Client: A tyrosine on one of the target's helices has several binder side chains gathered around it. The target is a Panacea domain-containing protein from Synergistales, and the minibinder has 89 residues.

Target sequence: MASVLDVAKYILEKCGPLSAMKLQKLVYYSQAWSLVWDDEPLFDEEIEAWANGPVVRQLYEVHKGKFKVDSDMIDGRSDVLTKDQRETIDAVCEFYSKKNAKSSAT

Starting binder: RVEGFVEEIVSTGEDLYDNKGENVSLKSLAANADAVGEIIAPMSPEERDEVEAGLDKEIIKLLRNVKTSPKAKITAKFLVLVLRRLLEL

Co-folded model of the target and the binder:
């Protein structure tokens, strides 16, 4: 079982630096879509619903007080993720990027 | 008004579990999610944003129970498919 930090590190390696809110949202989407595609979650850490969106506290502790997050801040290992897990995360990052690009294009 | 609609979406997912059990197919969940998407499609961007926020809250709640509740797992998968349809609009 991967940790939320392993997933977050992979996301940041693939997408580059992100706002904390975008990172937390992508981590949440990755967990949700792993359930759909693979019938199991990526990680065991709990996701909470905060006023500004989904948050995993273990990841929040890494970035609290900071607006931007990069992969160097994350003490995780992206190499523990399976090929299927990485494919799921890649698809999530692609889909979420299209949503943001559509909003900003207008 | 949107709060009640999100509750109806959750109830629809729960009913899909109640009717089919743990083995309800992803294809069947997706087809029912597409039908919900047709209801969402004419909504304003502001209403869609409210539906999205509501779906996220419910998915997060359900994710806590997916290891112990097959109903929560199926309902969560349904809501994620509805969310996908909403974001594609």
């Amino acid at each position: 079982m991967a940790s939320v930090l392993d997933v977050a590190k992979y996301i940041l390696e693939k997408c580059g630096p992100l706002s904390a809110m975008k990172l937390q949202k992508l981590v949440y989407y990755s967990q949700a879509w792993s359930l759909v595609w693979d019938d199991e979650p990526l990680f065991d850490e709990e996701i909470e619903a905060w006023a500004n969106g989904p948050v995993v506290r273990q990841l929040y502790e890494v970035h609290k007080g900071k607006f931007k997050v990069d992969s160097d801040m994350i003490d995780g290992r992206s190499d523990v993720l399976t090929k299927d897990q990485r494919e799921t995360i890649d698809a999530v990052c692609e889909f979420y990027s299209k949503k943001n690009a559509k909003s900003s294009a207008t | 008004r949107v709060e009640g609609f999100v509750e109806e979406i959750v109830s629809t997912g729960e009913d899909l579990y109640d009717n089919k059990g743990e083995n309800v197919s992803l294809k069947s969940l997706a087809a029912n999610a597409d039908a919900v998407g047709e209801i969402i499609a004419p909504m304003s961007p502001e209403e869609r944003d409210e539906v999205e926020a509501g779906l996220d809250k419910e998915i997060i709640k359900l994710l806590r129970n997916v290891k112990t509740s097959p109903k929560a797992k199926i309902t969560a998968k349904f809501l994620v498919l509805v969310l996908r349809r909403l974001l594609e609009l």

Consultant: All structures and binding effects here are computed, not measured. That tyrosine is the target's Y28, met by the binder's helix 3, while helix 4 lies along the target's W33, V36 and F95. Mutations are always in the binder, and each candidate is built on and compared with the reference, the best design so far.

Client: The first candidate has R64→F in helix 3 and E88→D in helix 4. R64 forms a salt bridge with the target's E46, and E88 touches its F95. What happens to binding?

Consultant: It probably deteriorates. Both new residues still touch their partners, but phenylalanine cannot pair with an acid, a plausible cost.

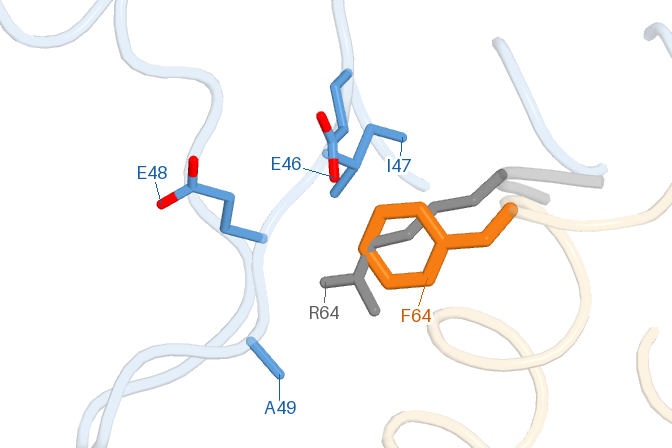
R64→F near the target's E46, with old side chains gray, new ones orange and target residues blue. Throughout, dashed lines are the polar contacts of just the one model drawn; the discussion ignores those that don't recur across predictions.

Client: In helix 3, D56 pairs with the target's K25 and hydrogen-bonds to its Y28; in helix 4, V80 rests on the target's A32, W33 and V36. With D56→N and V80→T, would the binder hold more firmly?

Consultant: Yes, more firmly, by prediction, so this becomes the reference. N56 keeps the hydrogen bond but loses the salt bridge, and T80 packs as valine does. The contacts don't explain the gain.

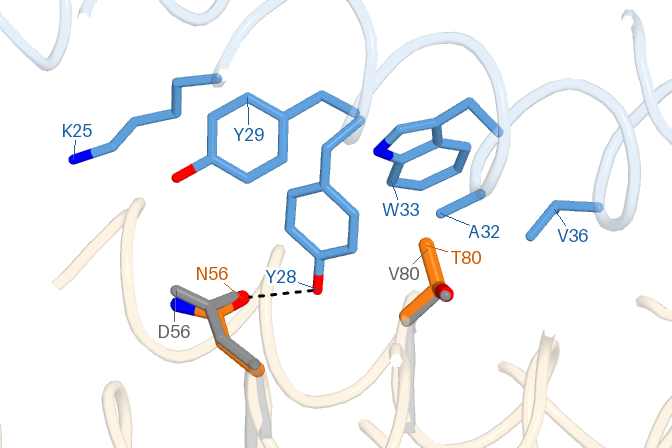
D56→N and V80→T with the target's K25, Y28, A32, W33 and V36.

Client: L63 sits against the target's Y28, Q31 and L35, while L83 grazes its Y28 and Y29. Would L63→N with L83→Y make binding worse or better?

Consultant: Far worse, as modelled. Y83 hydrogen-bonds to the target's Y29, but N63 only brushes Q31 and L35. A short polar side chain probably suits that largely nonpolar patch poorly.

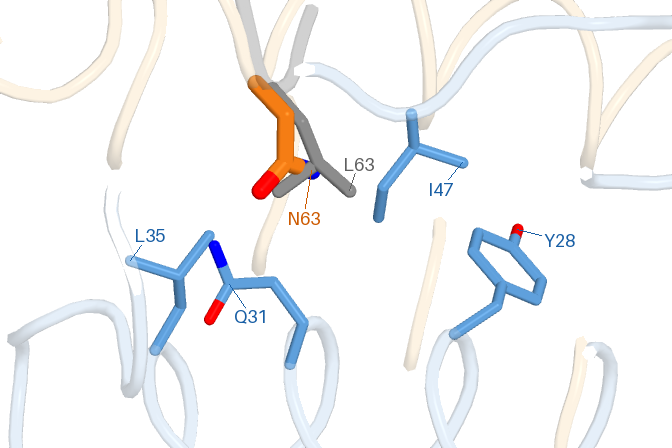
L63→N among the target's Y28, Q31 and L35.

Client: I59 leans on the target's Y28; K77 lies across its L35 and V36 and pairs with its D39. Do I59→T and K77→Y give better affinity?

Consultant: No, much poorer predicted affinity. T59 still meets Y28, while Y77 touches the target's V36 and W37 and loses the salt bridge. Lysine may fit because it offers both a greasy stem and a charged tip.

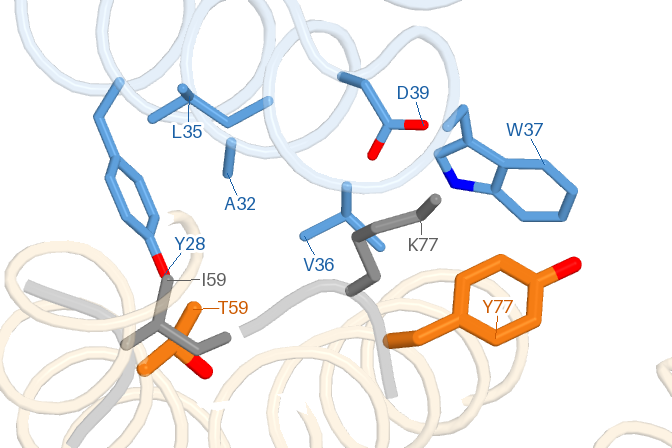
I59→T and K77→Y with the target's Y28, V36, W37 and D39.

Client: K73 touches the target's L35 and grips its D39 by salt bridge and backbone hydrogen bond; L83 makes only glancing contact. Is the K73→N, L83→V variant predicted to bind more strongly?

Consultant: No, it appears to bind more weakly. V83 just grazes the target's Y29. N73 hydrogen-bonds to D39, but the missing charge and reach may matter.

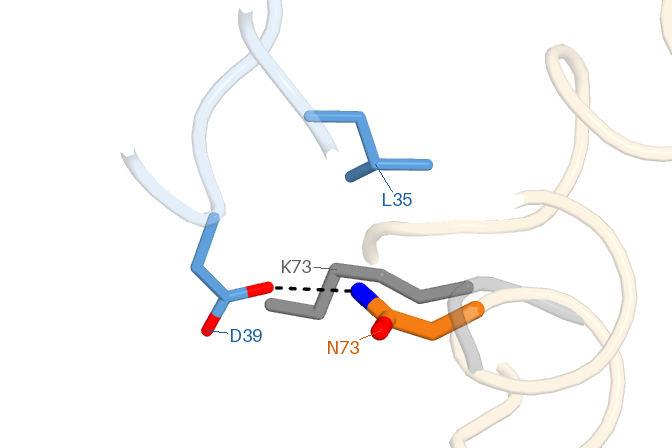
K73→N beside the target's L35 and D39.

Client: R64 pairs with the target's E46, and R84 lies on its W33 and F95. What happens with R64→Y and R84→W?

Consultant: Binding probably deteriorates. Both rings keep the same neighbors, but the E46 salt bridge disappears again, making it the likelier cause.

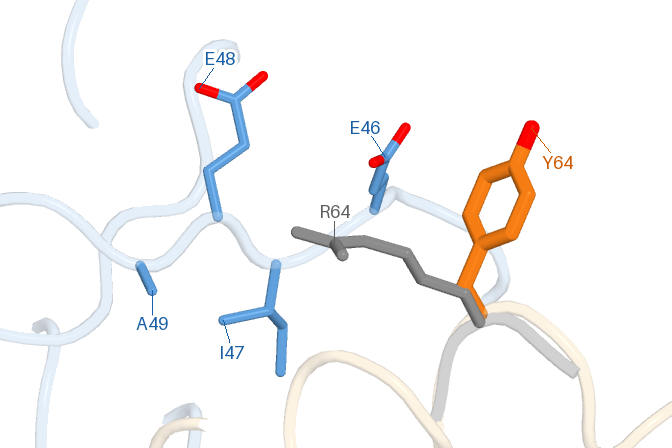
R64→Y beside the target's E46.

Client: N56 bonds to the target's Y28, and L87 contacts its F95, Y96 and K99. Would N56→L and L87→Y give a firmer hold?

Consultant: No, a much looser one is predicted. L56 bonds to Y28 only through backbone, and Y87 bonds to the target's Y29 but leaves Y96. Losing the amide at 56 may hurt, though the two effects can't be separated.

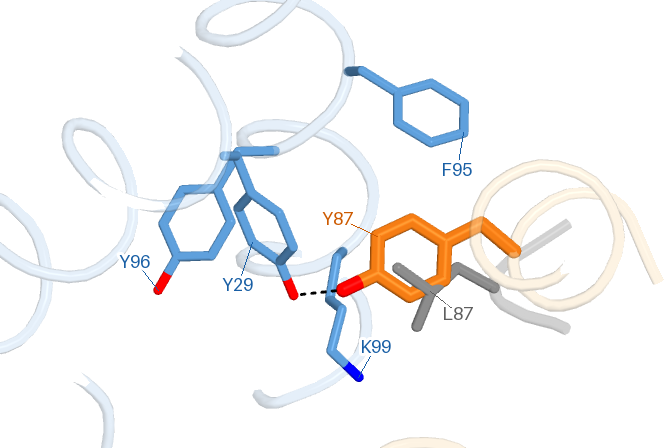
L87→Y among the target's Y29, F95, Y96 and K99.

Client: R84 covers the target's W33 and F95, and L87 its F95, Y96 and K99. Would R84→G with L87→Q be worse or better?

Consultant: Better, in the prediction, and both mutations join the reference. G84 hardly meets W33, while Q87 hydrogen-bonds to the target's Y29 and Y96 and stays on F95. An amide suits tyrosine hydroxyls, which may explain the gain, though neither mutation is tested alone.

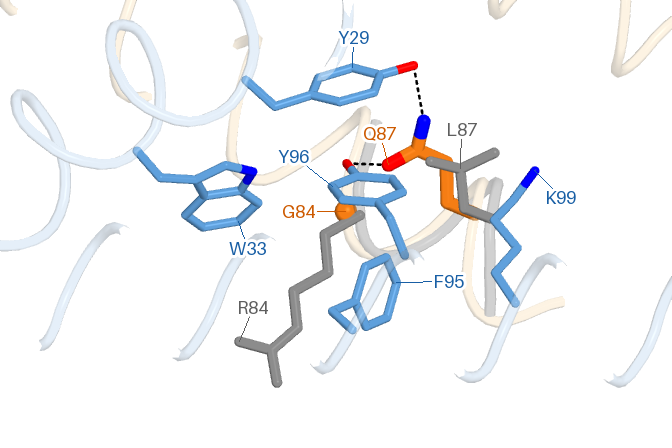
R84→G and L87→Q with the target's Y29, W33, F95 and Y96.

Client: L63 contacts the target's Y28, Q31 and L35, and K77 its L35, V36 and D39. Do L63→I and K77→Y improve affinity?

Consultant: No, computed affinity is far poorer. The binder shifts, I63 makes only faint contacts, and Y77 again trades the target's D39 for its W37. The binder's K67 also loses its salt bridge to the target's D44. A ring at 77 may unseat the helices.

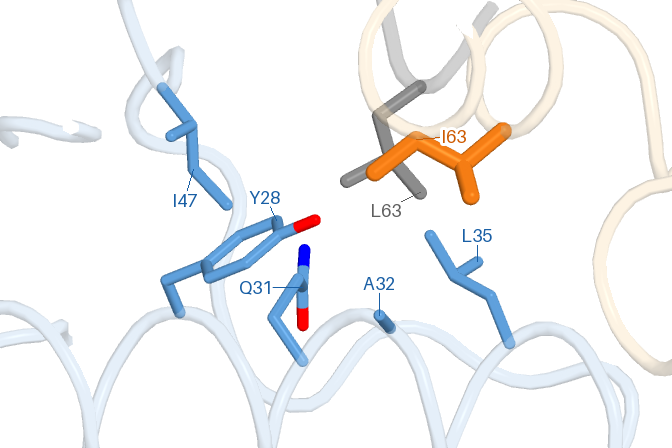
L63→I near the target's Y28, A32, L35 and I47.

Client: E22, in a binder loop, has no lasting target contact, and G84 skims the target's W33. Is the E22→P, G84→Q variant predicted to bind more strongly?

Consultant: No, it appears comparable, so the reference stands. P22 makes no steady contact either, and Q84 settles on W33. Glycine therefore seems optional at 84.

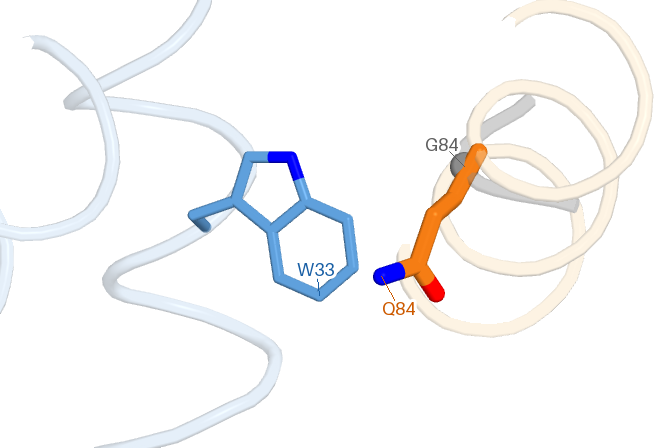
G84→Q beside the target's W33.

Client: V66, in helix 3, touches the target's L35, and Q87 bonds to its Y29 and Y96. What happens with V66→T and Q87→S?

Consultant: Binding probably deteriorates. T66 barely reaches L35, and S87 touches the target's F95 and K99 but bonds to neither tyrosine. Serine is presumably too short.

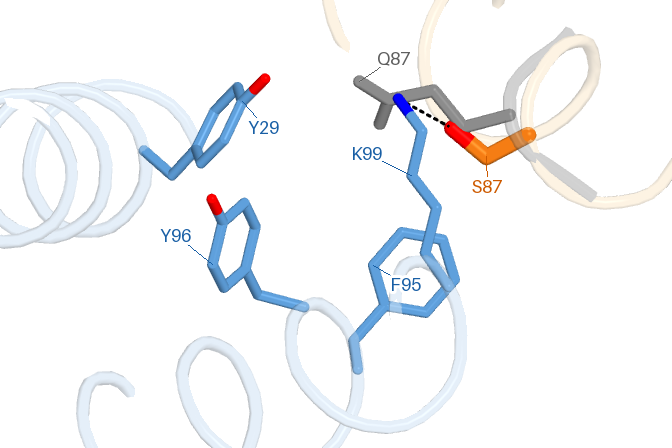
Q87→S with the target's Y29, F95, Y96 and K99.

Client: L63 and V66 share the target's L35, and L63 also reaches its Y28 and Q31. Would L63→T and V66→W hold more firmly?

Consultant: No, less firmly, as modelled. W66 spans the target's L35 and P41, but T63 has no stable contact. Added bulk next door apparently cannot replace a long side chain at 63.

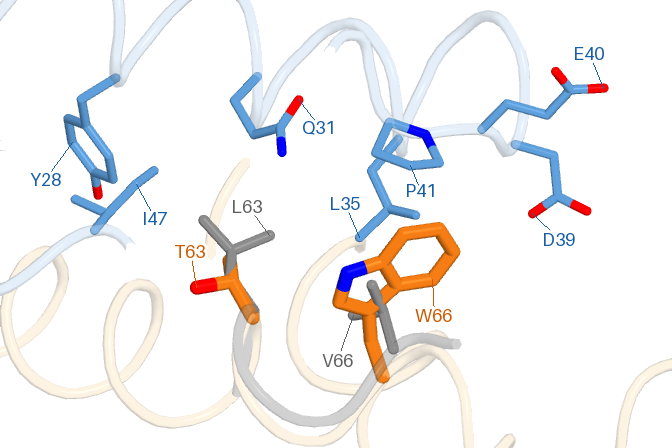
L63→T and V66→W near the target's Y28, Q31, L35 and P41.

Client: L26, in helix 2, rests on the target's V36, and N56 bonds to its Y28. Would L26→Y with N56→G be worse or better?

Consultant: Predicted to be worse. Y26 keeps V36, whereas G56 loses the hydrogen bond and most contact with Y28. That seems the likelier cause, and glycine can also loosen a helix.

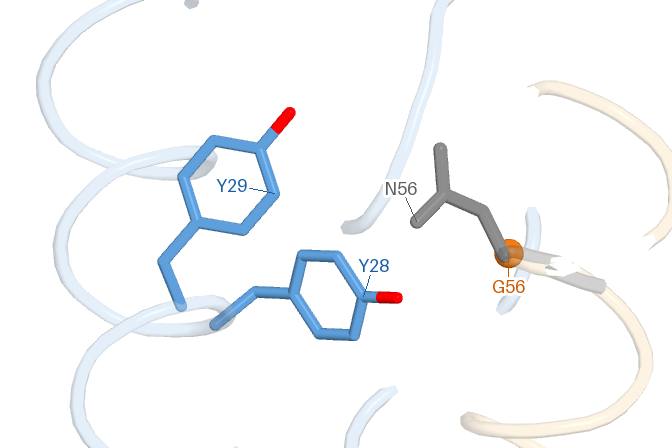
N56→G near the target's Y28 and Y29.

Client: I60 nestles among the target's Y28, I47, E48, A49 and P54, and K67 pairs with its D44. Do I60→L and K67→D give better affinity?

Consultant: No, far poorer affinity is expected. The binder moves, L60 loses E48 and P54, and D67 finds no steady partner. Leucine may fit the hollow less well, and an acid at 67 may be repelled by D44.

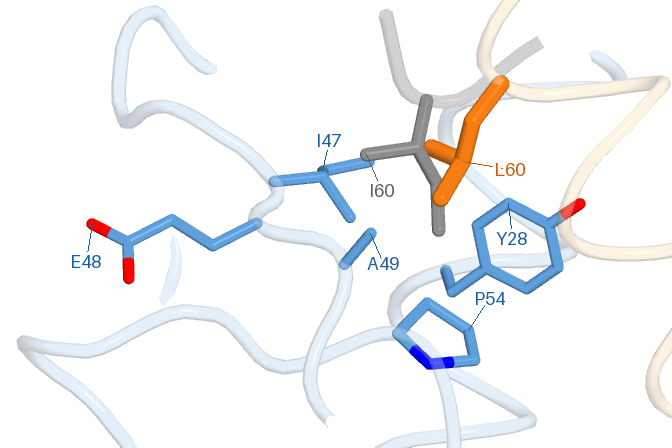
I60→L among the target's Y28, I47, E48, A49 and P54.

Client: K77 pairs with the target's D39, and T80 fits against its A32, W33 and V36. Is the K77→F, T80→L variant predicted to bind more strongly?

Consultant: No, it appears to bind much more weakly. L80 keeps those neighbors, while F77 lies on the target's W33, V36 and W37 without a salt bridge. Aromatic packing again seems a poor exchange for lysine.

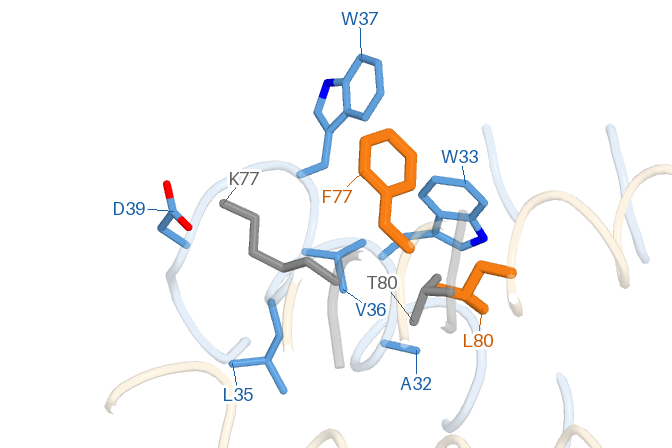
K77→F and T80→L with the target's A32, W33, V36, W37 and D39.

Client: L63 meets the target's Y28, Q31 and L35, and Q87 bonds to its Y29 and Y96. What happens with L63→M and Q87→W?

Consultant: Binding probably stays level, leaving the reference unchanged. M63, long and nonpolar, keeps leucine's partners and adds the target's A32. W87 lies on the target's Y29, F95 and K99, and that packing may offset the lost hydrogen bonds.

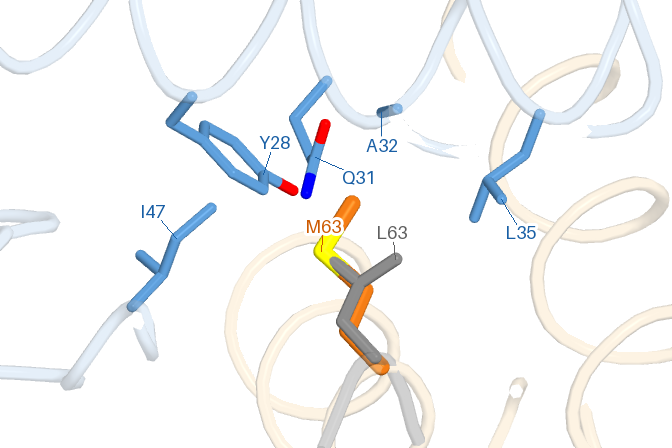
L63→M among the target's Y28, Q31, A32 and L35.

Client: V66 touches the target's L35, and T80 its A32, W33 and V36. Would V66→A and T80→V hold more firmly?

Consultant: No, about as firmly as before, by prediction. V80 packs like threonine and A66 only skims L35, hinting that the earlier gain owes more to N56 than T80. The binder's L63 loses its packing too, so those contacts alone don't explain the outcomes.

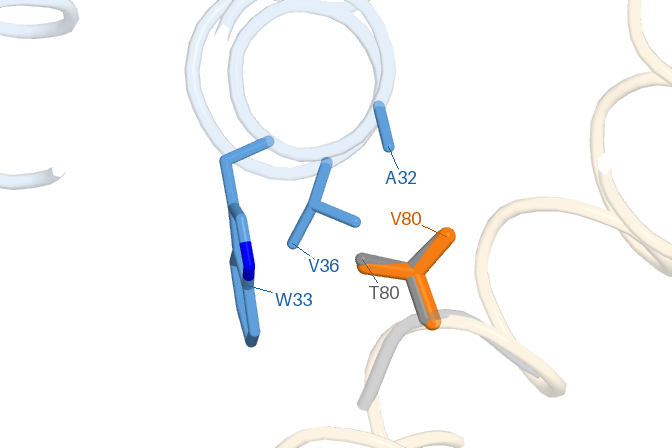
T80→V against the target's A32, W33 and V36.

Client: I59 rests on the target's Y28, and L81, in helix 4, on its W33 and V36. Would I59→M with L81→F be worse or better?

Consultant: Much worse, the prediction says. M59 stays on Y28, but F81 moves to the target's W37 and the binder shifts. The ring may be too bulky for leucine's place.

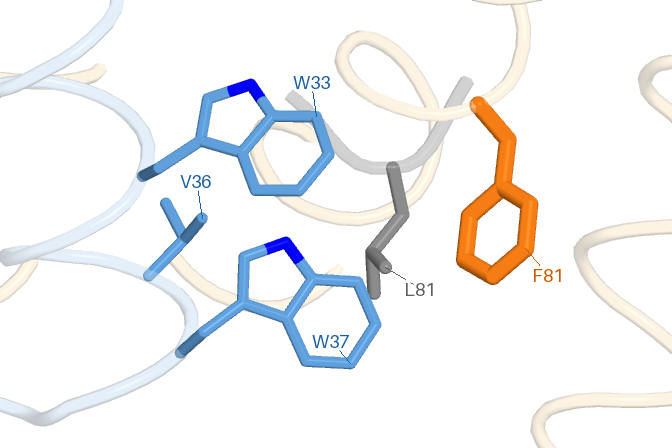
L81→F near the target's W33, V36 and W37.

Client: R64 pairs with the target's E46, and Q87 bonds to its Y29 and Y96. Do R64→Y and Q87→I give better affinity?

Consultant: No, poorer predicted affinity. Y64 merely touches E46, and I87 touches the target's F95 and K99. The salt bridge and both hydrogen bonds are gone, and either loss could contribute.

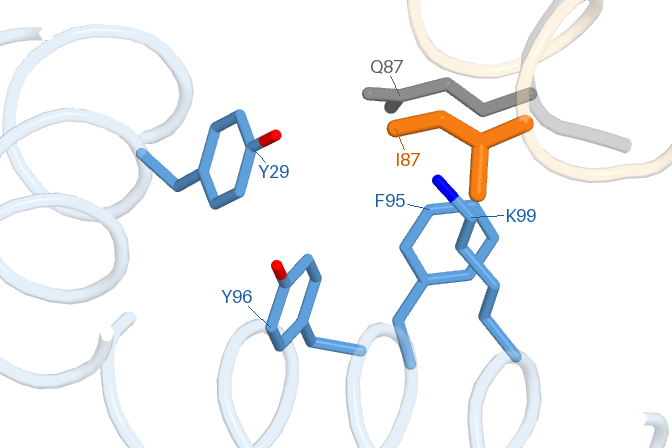
Q87→I with the target's Y29, F95, Y96 and K99.

Client: Which design is best overall?

Consultant: The one carrying D56→N, V80→T, R84→G and L87→Q. It is predicted to bind better than the start, with a confidently modelled interface.

Final binder: RVEGFVEEIVSTGEDLYDNKGENVSLKSLAANADAVGEIIAPMSPEERDEVEAGLNKEIIKLLRNVKTSPKAKITAKFLTLVLGRLQEL

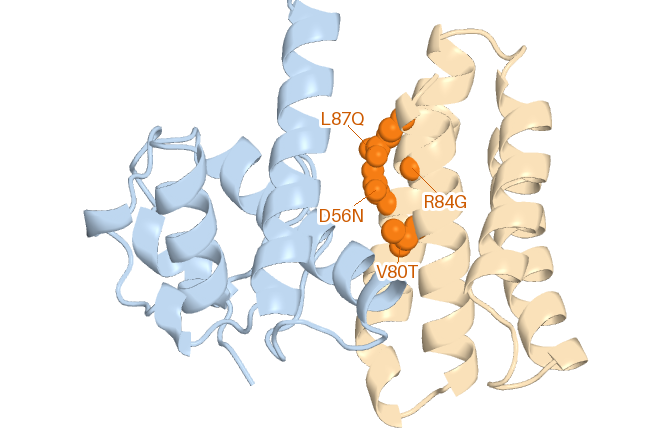
The final complex, with the target pale blue, the binder pale orange and side chains differing from the start as orange spheres.

Client: What does this target want from a binder?

Consultant: Mutations come in pairs, so each preference is an inference. Around the target's Y28, the predictions favor asparagine at binder position 56, isoleucines at 59 and 60, and leucine or methionine at 63. They favor positive charges facing the target's acids: R64 for E46, K67 for D44, and K73 and K77 for D39.

Along the target's W33 and V36, they favor threonine or valine at 80 and leucine at 81, while 84 can be glycine or glutamine. At 87 they favor glutamine bonding to the target's Y29 and Y96, with tryptophan a possible alternative. They disfavor short or beta-branched residues at 63, an acid at 67, and aromatic rings at 64, 77 or 81.